The target is a bacterial bacteriocin-protection protein.

Target sequence: MTTPTSSGASSTTAAVSGGVVHELPDDLRAAVLGGPRGDGDDGSPSVSRSVLELWEDITPLARNEFICWVEDAKQSATRARRVRRTCEELEEGKRRPCCWPGCKHR

Starting minibinder sequence: SLEKMLRFLYGIAKEKVREVAKEEGLPVDWRIVDEIAEVALMSFLKDEAYKYFGSEPYYKALRVLAGKSEEELRRMLREYARFEVLKYKRKQQ

Structure prediction before any mutation:
Amino acid sequence: MTTPTSSGASSTTAAVSGGVVHELPDDLRAAVLGGPRGDGDDGSPSVSRSVLELWEDITPLARNEFICWVEDAKQSATRARRVRRTCEELEEGKRRPCCWPGCKHR
Amino acid sequence: SLEKMLRFLYGIAKEKVREVAKEEGLPVDWRIVDEIAEVALMSFLKDEAYKYFGSEPYYKALRVLAGKSEEELRRMLREYARFEVLKYKRKQQ
Repeated sequence: MTTPTSSGASSTTAAVSGGVVHELPDDLRAAVLGGPRGDGDDGSPSVSRSVLELWEDITPLARNEFICWVEDAKQSATRARRVRRTCEELEEGKRRPCCWPGCKHR
Repeated sequence: SLEKMLRFLYGIAKEKVREVAKEEGLPVDWRIVDEIAEVALMSFLKDEAYKYFGSEPYYKALRVLAGKSEEELRRMLREYARFEVLKYKRKQQ
């Protein structure tokens, strides 16, 4: 049940890891499973990793920090932007949100 | 809350990483401190969580750890921090 399915939507909710204390919210789960590469990833050989692979490779602490950051948004537009930014930051090679000292989400 | 406890433990891990790095003469910036402390904390939490069965073992571990004194937590996390700092130091050489 902890292993995500390869094809996205299955008959059950795909298992995507949460954080240490924060469960993965549905909007972030959907974004991680859909990924910014979307349907444009045509199967060409690539060294790049899917968003899901990147999300599962970071630590439970890091996932917790991203979830905290997303859920801290007070407005839906801000939250949607943070969900998108989470996937984009992972693709940029970042393993943690808040790439500055003293970020409150760390 | 357990979120506050998690952040508190991570803060201790960072503190101990800075202390050990200084003792070892190892220059580290805040990013390296965060990275080493992350590994140290996760190793510590995995060892504590291993003691519990069923769902949410990290959650259970954090509840038990919240009952420990700050002095004890600092002592425990220093051991994990020291291991990871020395591991990092060897990789730099």

All structures and binding outcomes here are computed predictions, not measurements.

Trial 1. Is binding to the target enhanced by the L2I/K14Q variant?

Result: No, predicted binding is greatly diminished. In the binder's first helix, Leu2 rests against target Val21, while Lys14 only grazes target Arg106. With a beta-branched isoleucine and a neutral glutamine in their places, the binder cannot be placed reliably, and either substitution could be responsible. The starting design remains the parent sequence, the best so far and the basis for the next trial.

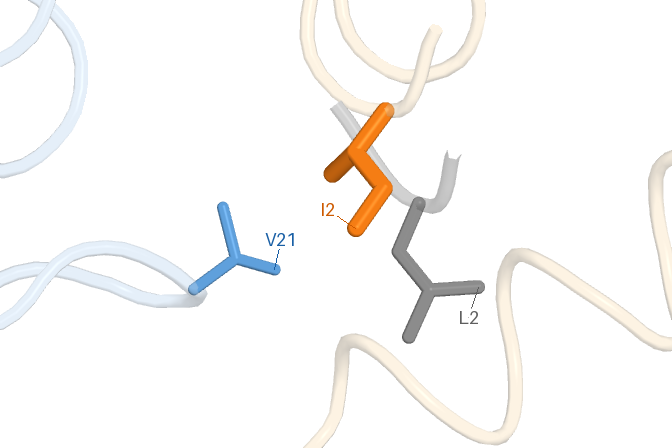
L2I beside target Val21, with the old side chain gray, the new one orange and the target blue. The close-ups each come from a single predicted structure, whose polar contacts are dashed; the text follows the consensus of the predictions, so the two can differ.

Trial 2. Weaker or stronger: the binder with E3K/R7Q?

Result: Weaker, by prediction. Binder Glu3 lies against target Val21 and His22 and hydrogen-bonds to His22 and Asn64. Binder Arg7 touches target His105 and hydrogen-bonds to the backbone of Lys104. Reversing one charge and removing the other may disturb these polar contacts, but the variant's placement is too uncertain to tell.

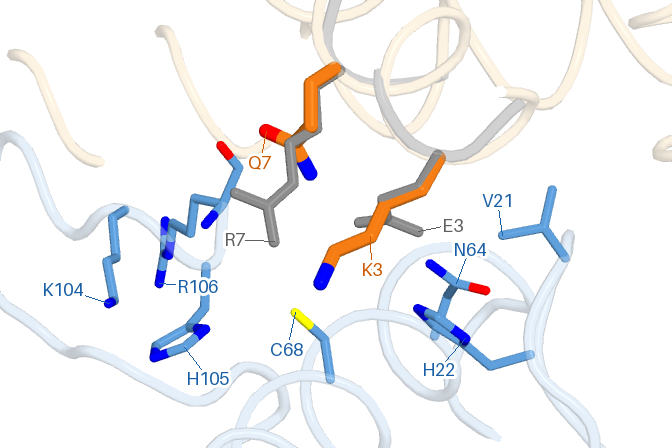
E3K/R7Q overlaid on the parent pose, with target Val21, His22, Asn64, Lys104 and His105.

Trial 3. Before L6S/W30V goes on the order sheet, does it hurt binding?

Result: Yes, predicted binding suffers badly. Binder Leu6 nestles against target Val20 and Leu61, and Trp30, in the binder's second helix, covers target Cys99, Trp100 and Pro101. The variant has no dependable binding mode. Both substitutions remove nonpolar surface, a plausible cause, though this trial cannot separate their effects.

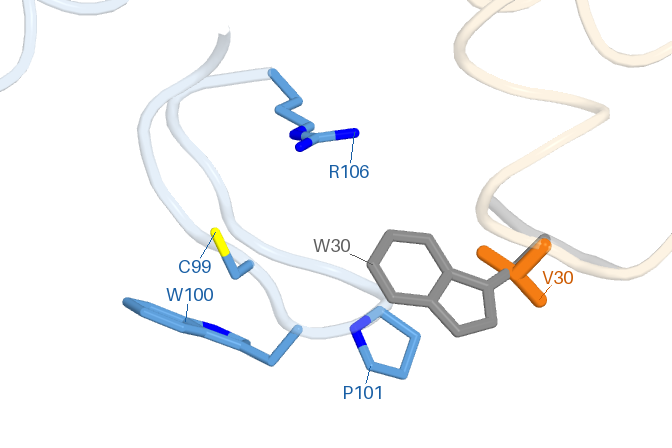
W30V overlaid on the parent pose, with target Cys99, Trp100 and Pro101.

Trial 4. Would E38D be considered an affinity-maturing change?

Result: Yes, it matures predicted affinity by a wide margin. Like the glutamate before it, Asp38 in the second helix hydrogen-bonds to target Thr59, touches Leu61 and forms a salt bridge with Arg96. Elsewhere, binder Arg7 loses target Lys104 and His105, and binder Leu41 loses target Leu61, so the contacts do not explain the gain. Perhaps an acid shorter by one methylene reaches the same partners with less strain. E38D joins the parent sequence.

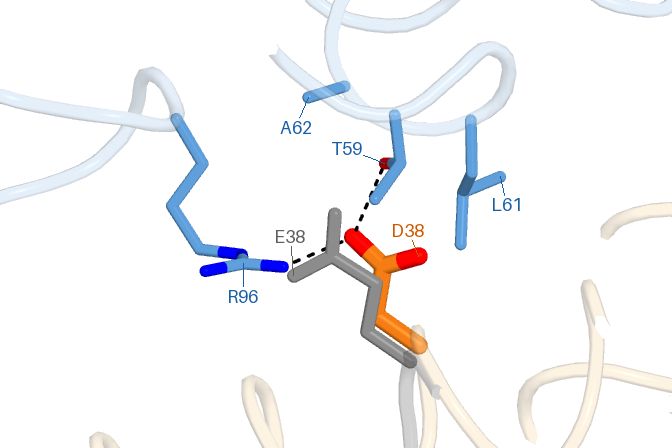
E38D among target Thr59, Leu61, Ala62 and Arg96.

Trial 5. After D38G, does the binder hold the target more or less avidly?

Result: Less avidly, the prediction suggests. Glycine gives up the hydrogen bond to target Thr59 and the salt bridge to Arg96, keeping only a faint touch on Leu61. Binder Tyr10 and Asp34 gain hydrogen bonds to target Arg96, and binder Arg7 regains the target's Lys104 backbone, apparently without making up the loss. Glycine may also loosen the helix, and Asp38 stays.

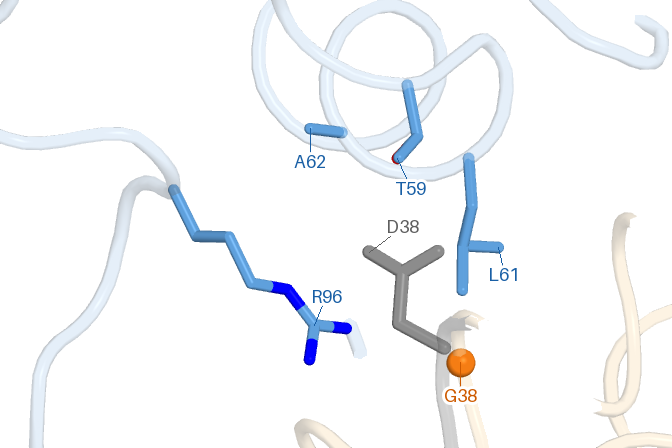
D38G with target Thr59, Leu61, Ala62 and Arg96.

Trial 6. Can you tell me whether L2V damages the interface?

Result: Yes, binding is expected to suffer severely. Binder Leu2 leans on target Val21, and with valine there no convincing complex emerges. Valine is shorter and, like the isoleucine of trial 1, branches next to the backbone. The position may need leucine's shape, or its greater readiness to form a helix.

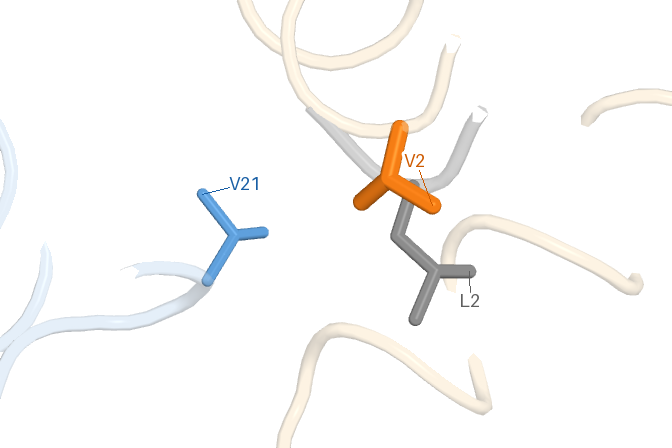
L2V next to target Val21.

Trial 7. Is binding enhanced by the M42N variant?

Result: No, it is sharply diminished in the prediction. Met42, in the second helix, spans a nonpolar patch made of target Val20, Pro60 and Leu61. Asparagine hydrogen-bonds to target Thr59 and the Leu61 backbone but no longer reaches Val20 or Pro60. Binder Glu3 also ends up near the like-charged target Glu65. The new hydrogen bonds seem a poor exchange for hydrophobic coverage.

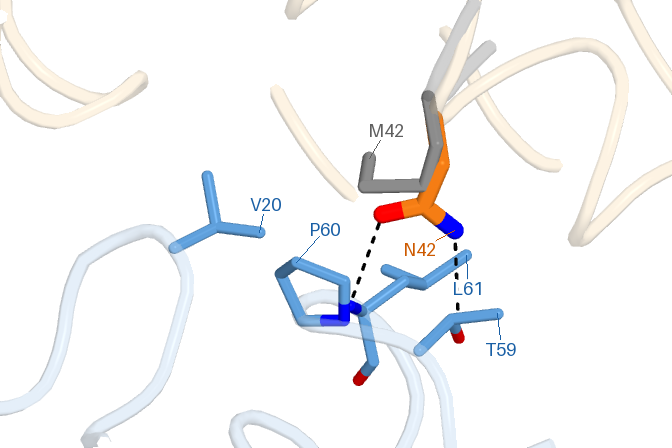
M42N with target Val20, Thr59, Pro60 and Leu61.

Trial 8. Weaker or stronger: the binder with M42S/Y59K?

Result: Much weaker, as modelled. Binder Ser42 touches only target Thr59, giving up methionine's hydrophobic patch. In the third helix, Lys59 settles against target Val21, which tyrosine merely brushed. Binder Leu45 and Lys46 pick up target Val20 and Pro60, respectively, while binder Glu56 nears target Glu23. Trial 7 makes the loss of methionine the likelier cause, though this pair alone cannot establish that.

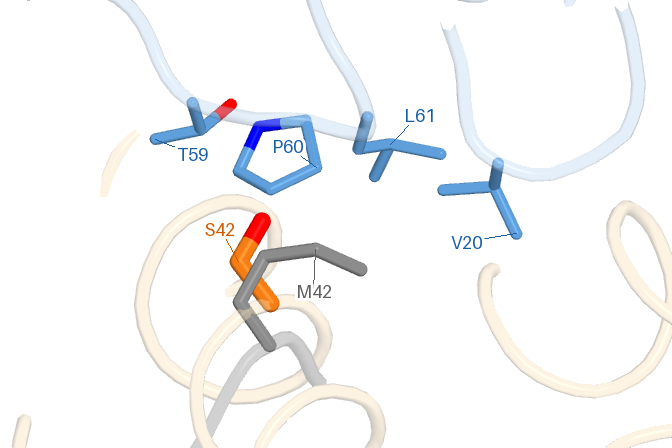
M42S with target Val20, Thr59, Pro60 and Leu61.

Trial 9. Before L6M goes on the order sheet, does it hurt binding?

Result: Yes, computed binding suffers. Methionine keeps leucine's contacts with target Val20 and Leu61 and extends to Asn64, while binder Glu3 stops resting against target His22. A longer reach need not mean a better fit: the compact, branched leucine may match this surface more closely and lose less freedom on binding.

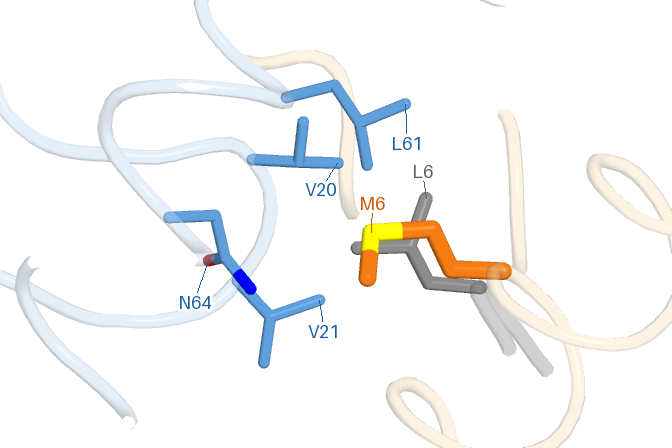
L6M among target Val20, Val21, Leu61 and Asn64.

Trial 10. Would D38I count as an affinity-maturing change?

Result: No, it erodes predicted affinity heavily, leaving no trustworthy docked arrangement. Isoleucine cannot reproduce aspartate's hydrogen bond to target Thr59 or its salt bridge to Arg96. Since glycine also lacks these bonds yet costs less, nonpolar bulk at this polar spot probably carries a penalty of its own.

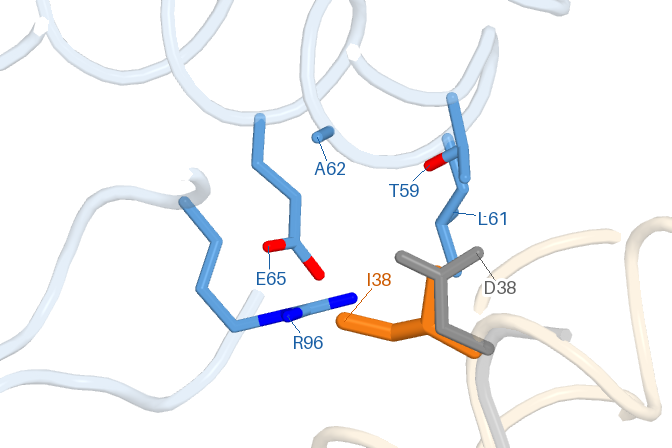
D38I overlaid on the parent pose, with target Thr59, Leu61, Glu65 and Arg96.

Trial 11. After E3L/Y10F, does the binder bind more or less avidly?

Result: More avidly, it seems from the prediction. Binder Leu3 still lies against target Val21 and His22, although glutamate's hydrogen bonds to His22 and Asn64 are gone. Binder Phe10 keeps tyrosine's contact with target Leu61 and also presses against Arg96. Less polar side chains may be easier to bury here, but neither substitution can be credited alone. Both enter the parent sequence.

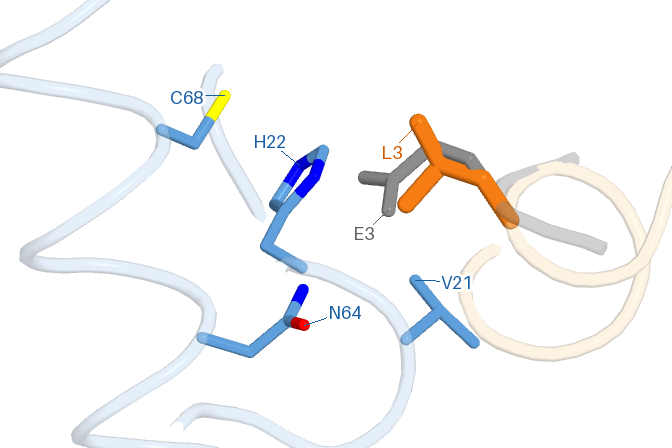
E3L with target Val21, His22, Asn64 and Cys68.

Trial 12. Can you tell me whether R7P damages the interface?

Result: Yes, binding is predicted to suffer greatly. In the current parent sequence Arg7 lies against target Arg106, whereas proline finds no lasting partner. Binder Trp30 also slips off target Trp100 and Pro101. Proline lacks the backbone amide hydrogen that a helix relies on, so distortion of the first helix may matter more than the lost arginine contact.

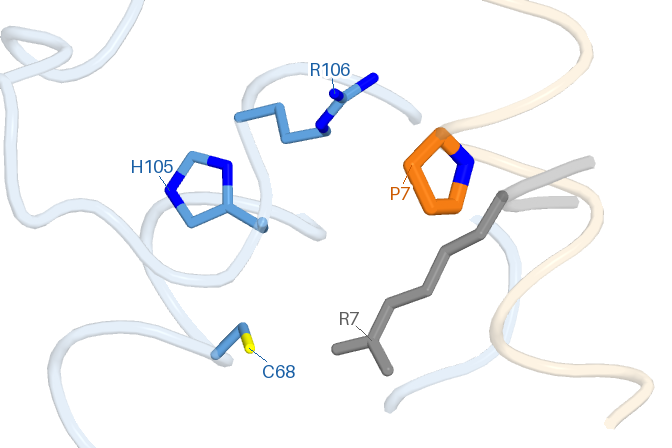
R7P with target Cys68, His105 and Arg106.

Trial 13. Is binding enhanced by the L6R/F10W variant?

Result: No, modelled binding is greatly diminished, and the binder's position becomes uncertain. Binder Leu6 and Phe10 share target Leu61, with the former also touching Val20 and the latter Arg96. Arginine brings charge to a nonpolar surface, and tryptophan needs more room than phenylalanine. Either or both could upset the fit.

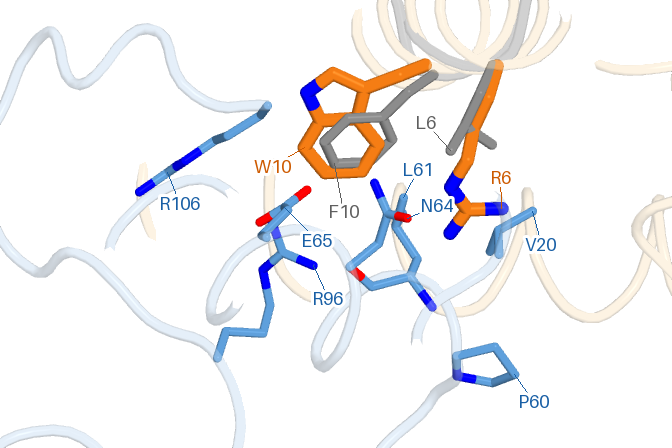
L6R/F10W overlaid on the parent pose, with target Val20, Leu61 and Arg96.

Trial 14. Weaker or stronger: the binder with L6K?

Result: Far weaker, by prediction. The binder adopts a different orientation, in which Lys6 has no consistent contact to replace leucine's hold on target Val20 and Leu61. Burying a charge between those side chains is probably too costly. This fits the serine and arginine variants, and the milder loss with nonpolar methionine.

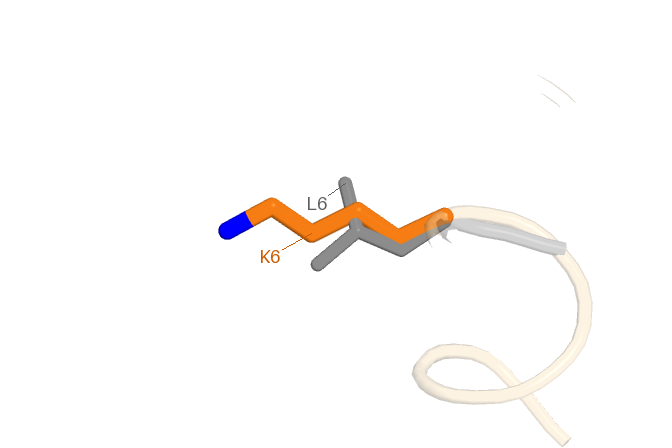
L6K with the parent binder overlaid on the variant's pose, and no target residue near enough to draw.

Trial 15. Before W30E goes on the order sheet, does it hurt binding?

Result: No, it is predicted to be essentially neutral. Tryptophan covers target Cys99, Trp100 and Pro101, while glutamate makes no persistent contact, so the contacts alone would suggest a loss. That loop patch may contribute little, which points toward L6S as the main problem in trial 3, albeit in a different background. With no gain, the parent sequence keeps Trp30.

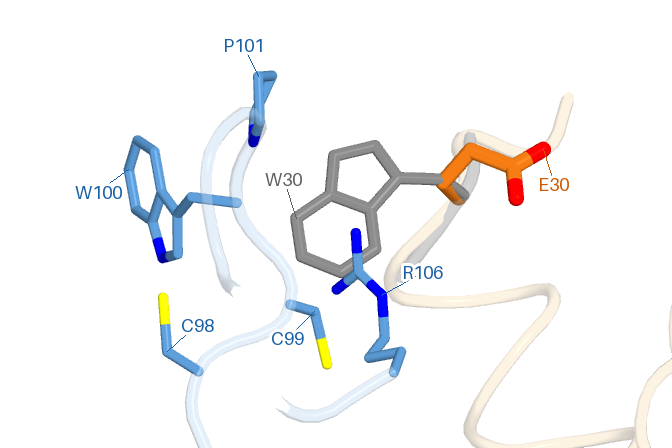
W30E with target Cys99, Trp100, Pro101 and Arg106.

Trial 16. Would Y59K be considered an affinity-maturing change?

Result: Yes, it matures computed affinity. Binder Tyr59 only skims target Val20 and Val21, whereas lysine rests on Val21, plausibly through its hydrocarbon stem. The gain comes even though binder Tyr58 loses target Pro60 and binder Glu56 approaches the like-charged target Glu23. This strengthens the case against M42S in trial 8. Y59K is carried into the parent sequence.

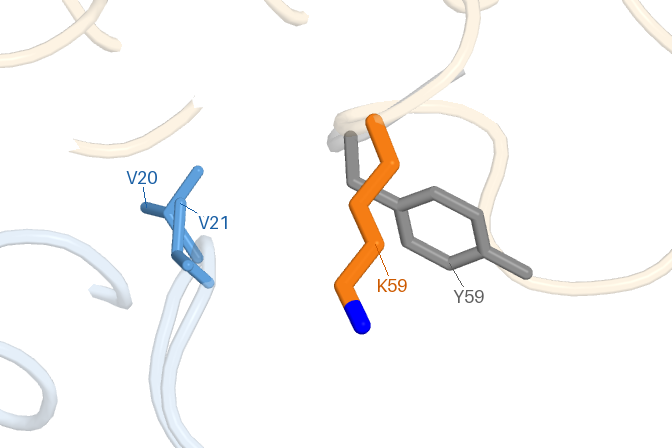
Y59K beside target Val20 and Val21.

Trial 17. After L62A, does the binder bind more or less avidly?

Result: Much less avidly, the prediction suggests. Leu62, in the third helix, makes only glancing contact with target Val20 and Val21, yet the alanine variant has no well-defined place on the target. So light a contact does not explain the loss. Leucine may instead brace the binder's own helices and hold neighboring interface residues in position.

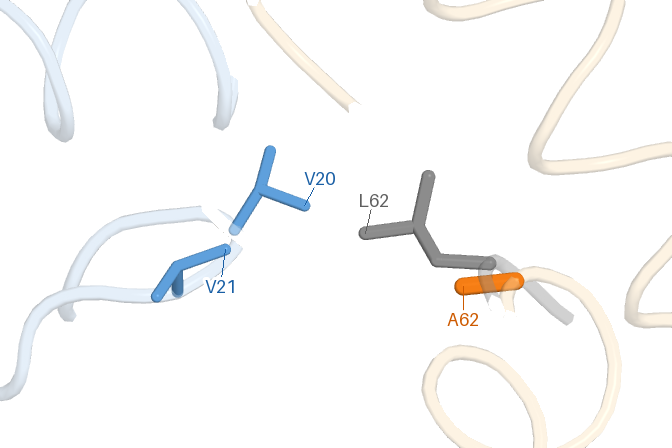
L62A overlaid on the parent pose, with target Val20 and Val21.

Trial 18. Can you tell me whether M42D damages the interface?

Result: Yes, binding is expected to suffer severely. Binder Met42 lies across target Val20, Thr59, Pro60 and Leu61, and aspartate yields no reliable complex. Like asparagine and serine, it is probably too short and polar for this patch, and its charge would make shedding water costlier still.

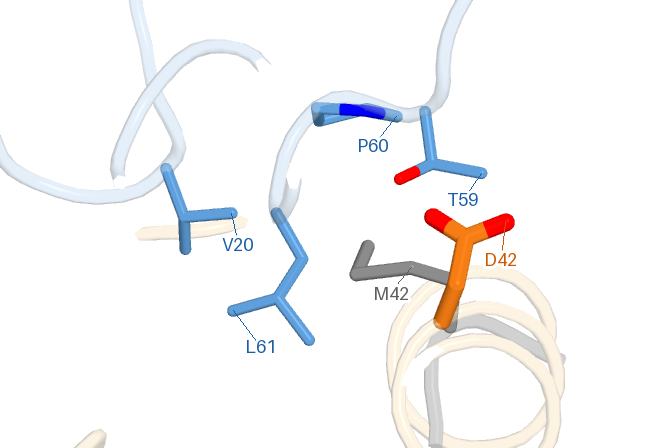
M42D with target Val20, Thr59, Pro60 and Leu61.

Trial 19. Is binding enhanced by the E35L variant?

Result: No, predicted binding is diminished. Glu35, in the second helix, hardly reaches target Arg96, while leucine sits against it, and binder Glu56 is no longer close to target Glu23. These seemingly favorable changes do not account for the result. Glutamate may offer a longer-range attraction to the arginine that leucine cannot, and it stays in the parent sequence.

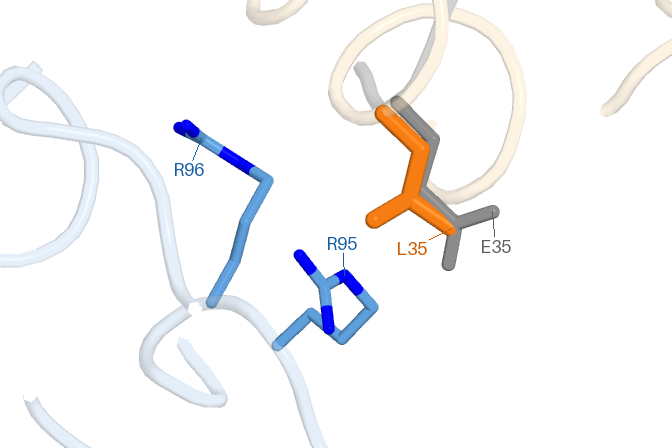
E35L beside target Arg95 and Arg96.

Which design is best overall?

It is the E3L/Y10F/E38D/Y59K variant, which has a confidently modelled interface and is predicted to bind far better than the start.

Final sequence: SLLKMLRFLFGIAKEKVREVAKEEGLPVDWRIVDEIADVALMSFLKDEAYKYFGSEPYKKALRVLAGKSEEELRRMLREYARFEVLKYKRKQQ

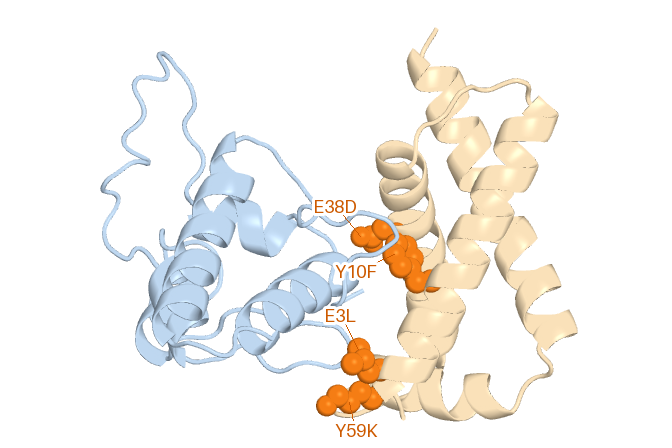
The final complex, with the target pale blue, the binder pale orange and the side chains that differ from the start as orange spheres.

What does this target want from a binder?

The predictions favor nonpolar coverage of target Val20, Val21, Pro60 and Leu61. On the binder, that means leucine at positions 2 and 6 and methionine at 42, with Leu62 as a probable support. Leu3 and Phe10 are favored as a pair, and lysine is preferred to tyrosine at 59, against target Val21. Beside target Thr59 and Arg96, binder position 38 does best with a short acid, aspartate, and nearby position 35 does better with glutamate than leucine. Binder Trp30 appears replaceable, at least by glutamate.

The predictions disfavor polar or charged side chains at binder positions 6 and 42, beta-branching at 2, proline at 7, alanine at 62, and glycine or isoleucine at 38. Even conservative choices such as Val2, Met6 or Glu38 lower predicted binding, so side-chain length and shape appear to matter alongside chemical class.